The target is a DUF5130 domain-containing protein from Actinomycetota. Its site consists of a stretch of helix and a short strand, and the binder is a nanobody. Nothing here has been tested in the laboratory: all structures and effects on binding are a model's predictions.

Target sequence: MPAGDPSAIASGAVPITDSQRRDLMTIVDKARTLSGFAFAIYVGPLPAGRASALEQHATLRDPAATVLVAVSPAERLLEIVTGANVAVDLDDQSCRLAALSMTTSFAAGDLVGGLREGCAMLAEHARYPRVLHLDEPA

Starting nanobody: EVQLVESGGGLVQPGGSLTLSCAASGSISGIDVMAWYRQAPGKKRELVAGIFSDDVLLYMDSVKGRFTISRDNAKNSVYLQMNSLRAEDTAVYYCAAITLIRNQAIYWGQGTLVTVSS

Co-folded model of the target and the binder:
Amino acid sequence: MPAGDPSAIASGAVPITDSQRRDLMTIVDKARTLSGFAFAIYVGPLPAGRASALEQHATLRDPAATVLVAVSPAERLLEIVTGANVAVDLDDQSCRLAALSMTTSFAAGDLVGGLREGCAMLAEHARYPRVLHLDEPA
Amino acid sequence: EVQLVESGGGLVQPGGSLTLSCAASGSISGIDVMAWYRQAPGKKRELVAGIFSDDVLLYMDSVKGRFTISRDNAKNSVYLQMNSLRAEDTAVYYCAAITLIRNQAIYWGQGTLVTVSS
Repeated sequence: MPAGDPSAIASGAVPITDSQRRDLMTIVDKARTLSGFAFAIYVGPLPAGRASALEQHATLRDPAATVLVAVSPAERLLEIVTGANVAVDLDDQSCRLAALSMTTSFAAGDLVGGLREGCAMLAEHARYPRVLHLDEPA
Repeated sequence: EVQLVESGGGLVQPGGSLTLSCAASGSISGIDVMAWYRQAPGKKRELVAGIFSDDVLLYMDSVKGRFTISRDNAKNSVYLQMNSLRAEDTAVYYCAAITLIRNQAIYWGQGTLVTVSS
């Protein structure tokens, strides 16, 4: 994936600062480098919740190989959408864990810090996916 | 407003067990996740285990297989059974009630201290 893809960061009605955008671009670039999958961040309205996040994910350059982290500060919503190729390596449990980790930072008013930690966690789990053993519970 | 009251912390030797309890009261409708977090001295508060409203369970890798989260909906209570305790499990443990889908918020309990020491 090319470095510095500016379409990886999208914002809606709730603008982000130029400084926040630069930080988010760095976060996405580091997550891509670590995992080999594309990452995108959307900050803006999600009026239909997950359905809105799925619509945003579908507009990305390569949705099948992209993780979208969609945040609506106004609605206090967070959605993580994994493309089909990513989902082989990054399961639902990993996404829920990242979401819970981010929620503490968001509650403290630290949007960028939460996204930094959450994307790093998702990228690490996608790089080293869990291995299921036949004699272990899933 | 959600109110959370933890209990069950204490001093225990390595290899020992404790059960933490968290009783929730107040406006608990709309809570998506009940969770336990912990904070060791000089460290950030970190997630330990969570239980979603759809009964999906999550654990940190460091506690998986040793800790079990469960709940009793009739009592609005959540439990953390901690077995095979290690010195690195020493921390203040916090119950949290989390709205994750809409109007994200975290409601915290007061914390209960767990000390694992010889």

Residues are numbered sequentially along each chain, not by an antibody scheme. The helical part of the target's site spans Gln93 to Ala107, and the strand comprises Arg76, Leu77 and Leu78. Each round mutates the parent sequence, meaning the best nanobody so far.

## Round 1: Asp54 and Arg102

What happens when p.Asp54Tyr in CDR2 is combined with p.Arg102Ile in CDR3?

Predicted affinity decreases sharply, and the parent sequence stands. Binder Asp54 originally forms a salt bridge with target Arg96, while binder Arg102 rests against target Leu77. The model cannot place the mutant reliably, so its contacts are unknown. Losing the charge pair is a plausible cause, but the two mutations are not separated.

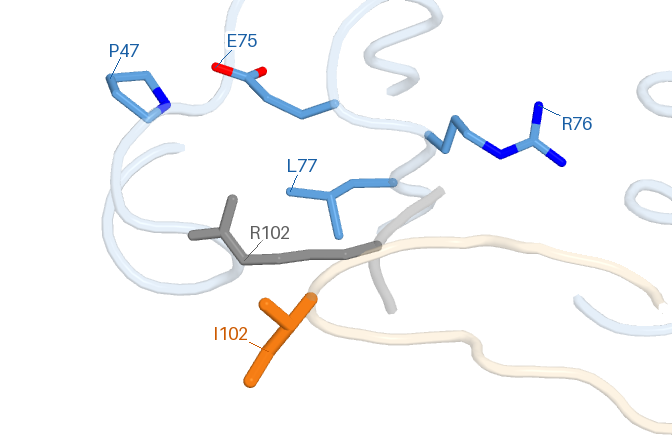
The p.Arg102Ile mutation near target Glu75, Arg76 and Leu77, with the old side chain gray, the new one orange and target residues blue. The close-ups each come from a single predicted structure, whose polar contacts are dashed; the text counts only contacts that most of the models share.

## Round 2: Arg102

How does p.Arg102Ser fare alone?

Predicted affinity is essentially unchanged, so the mutation is not kept. The short serine only grazes target Leu77, against which arginine packs. That contact appears to contribute little, which casts suspicion on the loss of binder Asp54 in round 1, although isoleucine need not behave like serine.

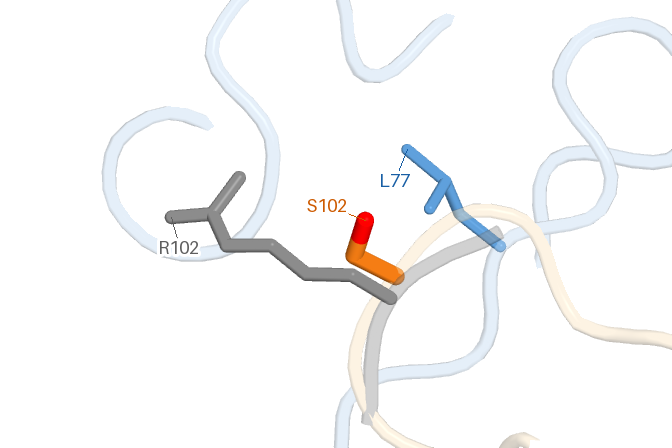
The p.Arg102Ser mutation beside target Leu77, with the old binder overlaid on the new pose.

## Round 3: Gln104

What does p.Gln104Ile do in CDR3?

The nanobody is about as likely to bind, by the model, and glutamine stays. Both residues lie against target Arg76 and share a backbone-to-backbone hydrogen bond with it. Isoleucine adds another backbone hydrogen bond to Arg76 and touches target Leu77 and Thr103, but binder Arg102 loses Leu77. Gains and losses may cancel.

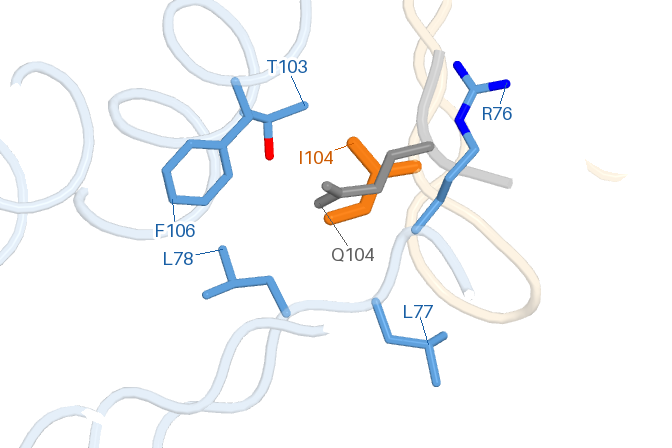
The p.Gln104Ile mutation among target Arg76, Leu77, Leu78, Thr103 and Phe106.

## Round 4: Val56

What comes of adding a negative charge to CDR2 with p.Val56Glu?

The complex is predicted to be about equally stable, leaving the parent sequence in place. Valine packs against target Arg96, whereas glutamate forms a salt bridge with it and touches target Gln93. Because binder Asp54 already pairs with that arginine, a second acid may only just repay the cost of shedding water.

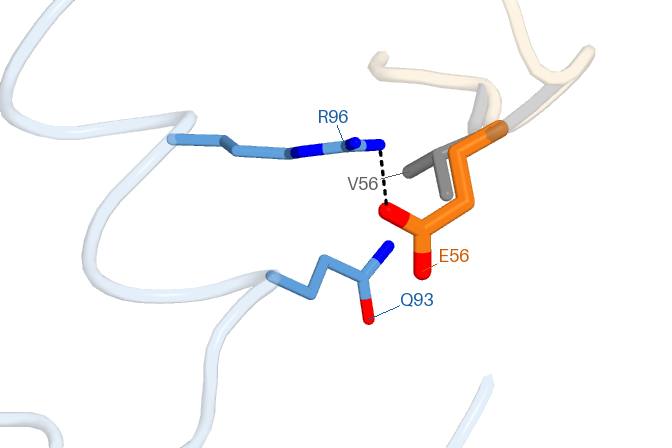
The p.Val56Glu mutation by target Gln93 and Arg96, with the old binder overlaid on the new pose.

## Round 5: Gln104 and Ile106

How do p.Gln104Pro and p.Ile106Val act together in CDR3?

They are predicted to diminish binding and are dropped. In the parent sequence, Gln104 bonds to the backbone of target Arg76, and Ile106 covers target Thr103, Thr104 and Ala107. No dependable arrangement emerges for the mutant. Proline restricts the backbone and lacks an amide hydrogen, so it could disrupt pairing with the strand.

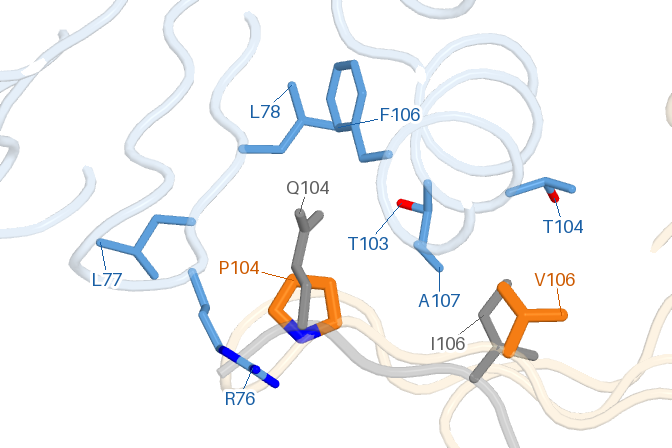
The p.Gln104Pro and p.Ile106Val mutations near target Arg76, Thr103, Thr104 and Ala107.

## Round 6: Ile106

And what does p.Ile106Val do by itself?

Predicted affinity holds about level, and the parent sequence is retained. One carbon shorter, valine merely brushes target Thr103 and Ala107 and no longer reaches Thr104. Since this looser fit is tolerated, proline is the likelier culprit in round 5.

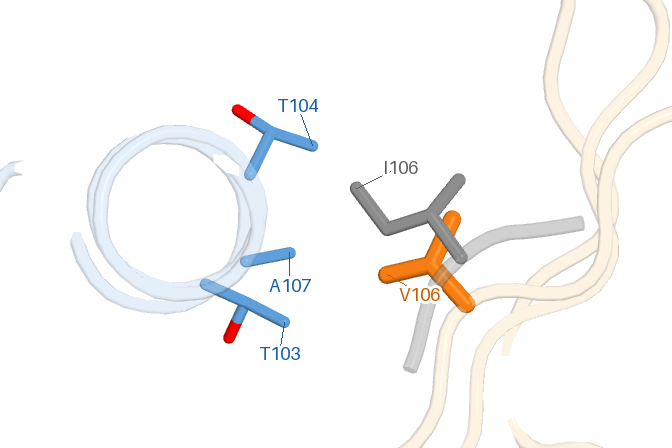
The p.Ile106Val mutation facing target Thr103, Thr104 and Ala107.

## Round 7: Val33

What follows from p.Val33Gly in CDR1?

The mutation is predicted to destabilize the complex severely and is discarded. Valine sits against target Leu100; with glycine, the model finds no trustworthy placement. Removing the side chain takes away hydrophobic surface and may also leave the loop too flexible.

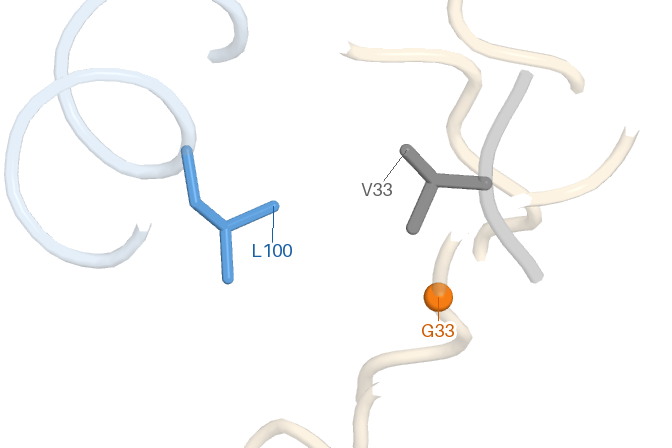
The p.Val33Gly mutation next to target Leu100.

## Round 8: Leu58

How does the design respond to p.Leu58His in CDR2?

Predicted affinity increases, and His58 enters the parent sequence. Leucine touches target Gln93, Arg96 and Leu97, while histidine keeps only Leu97. However, binder Phe52 now reaches Leu97 too, and binder Lys64 no longer lies near the like-charged target Arg130. That repulsion also disappears in rounds 3 and 6 without benefit, so better seating of CDR2 is the more plausible explanation.

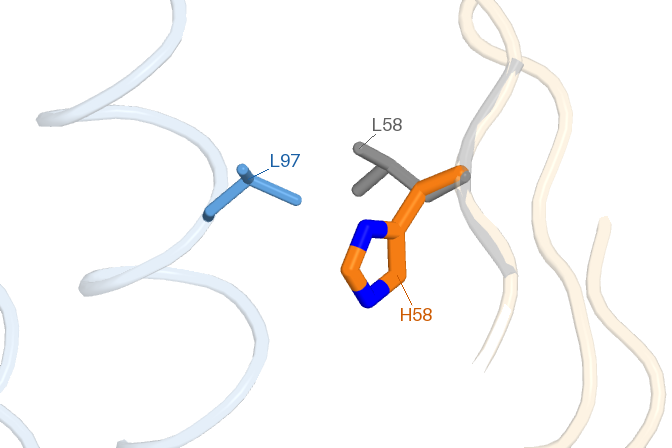
The p.Leu58His mutation beside target Leu97, with the old binder overlaid on the new pose.

## Round 9: Ile101

What is the effect of p.Ile101Tyr in CDR3?

It is predicted to boost binding greatly and is carried forward. Both residues make a backbone-to-backbone hydrogen bond with target Leu78, but tyrosine also leans on target Ala99. Binder Leu100 gains a backbone hydrogen bond to target Thr103, while binder Tyr37 loses its hydrogen bond to target Thr104. The ring may fill space over the small alanine, bracing the loop against both strand and helix.

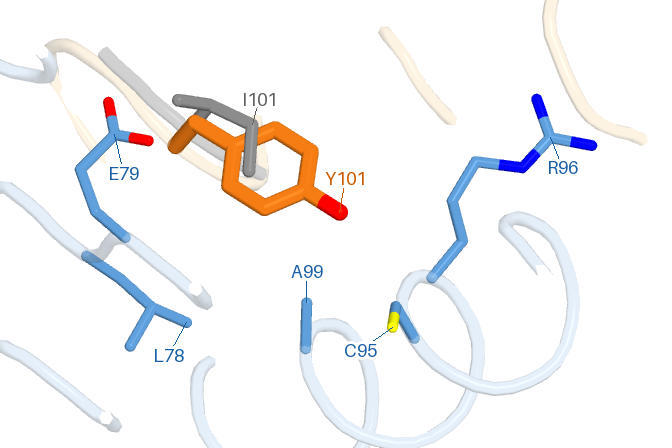
The p.Ile101Tyr mutation among target Leu78, Glu79, Cys95, Arg96 and Ala99.

## Round 10: Thr99 and Tyr101

What if the tyrosine moves along CDR3, through p.Thr99Tyr and p.Tyr101Val?

This variant is less likely to bind, by the model, and is set aside. Binder position 99 only skims target Thr103 with either side chain. Binder Val101 keeps the backbone bond to target Leu78 but misses Ala99, and the hydrogen-bond exchange of round 9 reverses. This fits a benefit from the ring at 101, though neither mutation is isolated.

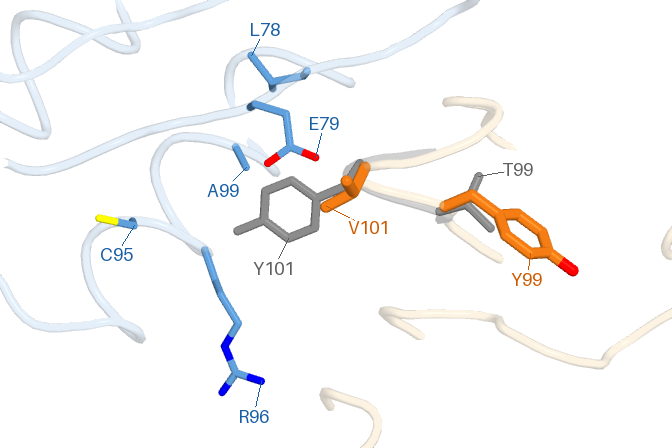
The p.Tyr101Val and p.Thr99Tyr mutations, shown with target Leu78, Arg96 and Ala99.

## Round 11: His58 and Arg102

Where do two hydrophobic replacements, p.His58Phe and p.Arg102Leu, lead?

Predicted affinity decreases, so neither is adopted. In CDR2, phenylalanine retains histidine's contact with target Leu97 and adds target Leu100. In CDR3, leucine meets target Leu77 as arginine does. Binder Tyr37 even regains its bond to target Thr104, so the contacts do not explain the decline.

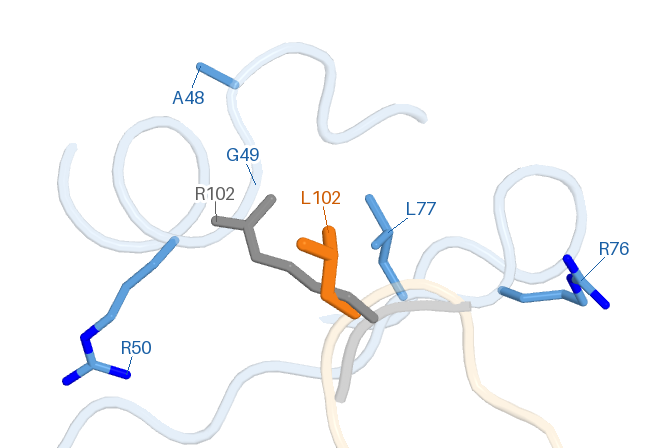
The p.Arg102Leu mutation near target Arg50, Arg76 and Leu77.

## Round 12: Leu100

What does p.Leu100Lys do in the binder's CDR3?

The model makes the nanobody far less likely to bind, and leucine stays. Leucine nestles against target Ala99 and Leu100, with a backbone hydrogen bond to Thr103; lysine holds no lasting contact. The nanobody shifts, and its Tyr101 and Asn103 lose their backbone bonds to target Leu78 and Arg76. New salt bridges, from binder Asp32 and Lys44 to target Arg96 and Asp110 respectively, do not compensate. A charge is probably too costly to bury on this nonpolar patch.

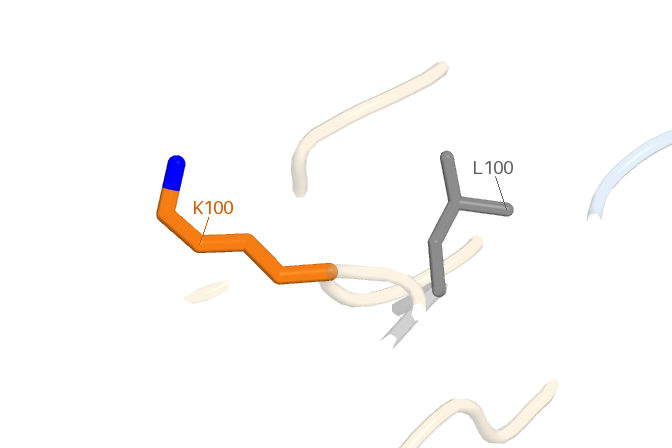
The p.Leu100Lys mutation, with the old binder overlaid on the new pose and no target residue near enough to draw.

## Round 13: Phe52

What results from adding a hydroxyl to CDR2 with p.Phe52Tyr?

It is predicted to diminish binding steeply, and the parent sequence stands. The ring still meets target Gln93 and Arg96 but loses Leu97, and binder Ile106 comes away from target Thr103. The polar hydroxyl may be poorly accommodated, drawing the ring off the hydrophobic surface.

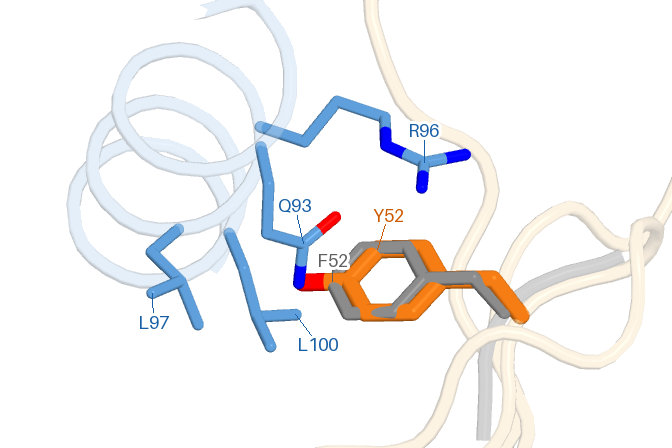
The p.Phe52Tyr mutation facing target Gln93, Arg96, Leu97 and Leu100.

## Round 14: Ile98 and Ile106

How does trimming CDR3 side chains with p.Ile98Val and p.Ile106Val turn out?

The pair is predicted to stabilize the complex, and both join the parent sequence. The valines keep the isoleucines' partners: target Leu100 and Thr103 for position 98, and target Thr103, Thr104 and Ala107 for position 106. Binder Tyr37 stops packing against target Thr104. These contacts offer no clear reason for the gain. Val106 alone is neutral in round 6, which hints at a role for Val98, but the parent sequence differs.

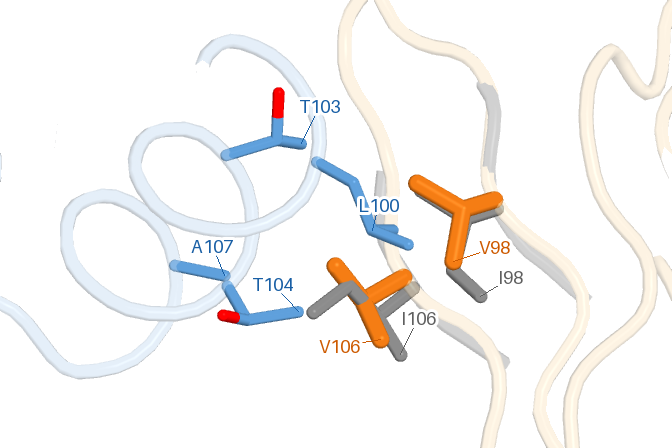
The p.Ile106Val and p.Ile98Val mutations along target Leu100, Thr103, Thr104 and Ala107.

## Round 15: Phe52 and Gln104

What do the larger side chains of p.Phe52Trp and p.Gln104Tyr bring?

Predicted affinity scarcely moves, and neither is kept. In CDR2, tryptophan holds target Arg96 and Leu97 and trades Gln93 for target Leu100. In CDR3, tyrosine preserves the backbone pairing with target Arg76 and spreads onto target Val71, Leu77, Leu78 and Phe106, but lacks glutamine's hydrogen bond to Thr103. Wider contact thus need not improve a design. Tolerance of tryptophan, at least in this pair, suggests that round 13 reflects the hydroxyl more than bulk.

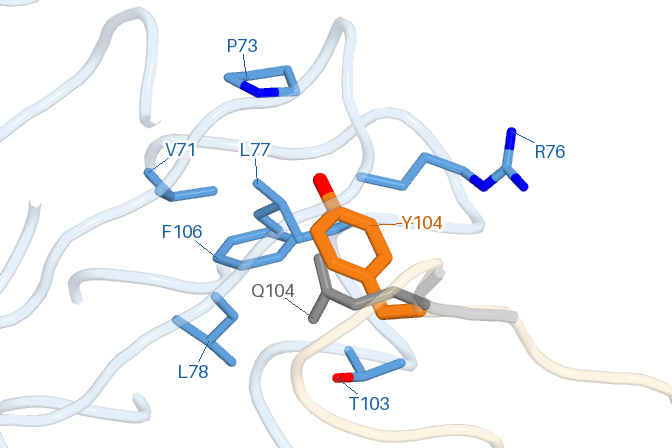
The p.Gln104Tyr mutation among target Val71, Arg76, Leu77, Leu78, Thr103 and Phe106.

## What the predictions favor

The best design is that of round 14, carrying p.Leu58His, p.Ile98Val, p.Ile101Tyr and p.Ile106Val. Its predicted affinity is far above the starting nanobody's, and its interface is modelled with confidence.

Final sequence: EVQLVESGGGLVQPGGSLTLSCAASGSISGIDVMAWYRQAPGKKRELVAGIFSDDVLHYMDSVKGRFTISRDNAKNSVYLQMNSLRAEDTAVYYCAAVTLYRNQAVYWGQGTLVTVSS

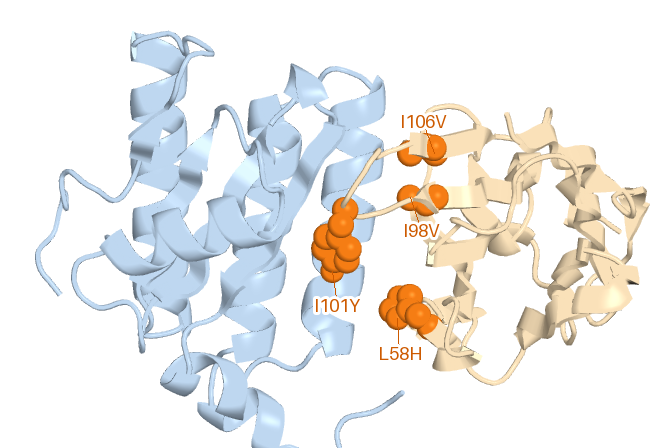
The whole final complex, with the target pale blue, the binder pale orange and side chains that differ from the start as orange spheres.

Along the target's helix, the predictions favor nonpolar cover from binder Leu47, Phe52, Val98, Leu100 and Val106. They also favor histidine at binder position 58 beside target Leu97, and probably an acid at 54 opposite target Arg96.

Along the strand, they favor backbone hydrogen bonds from binder positions 101, 103 and 104 to target Leu78 and Arg76, with a tyrosine at 101 that also reaches target Ala99. Binder positions 56, 102 and 104 tolerate some other side chains, without predicted gain.

The changes to avoid in the binder, by the model, are a positive charge at 100, tyrosine at 52, glycine at 33 and probably proline at 104.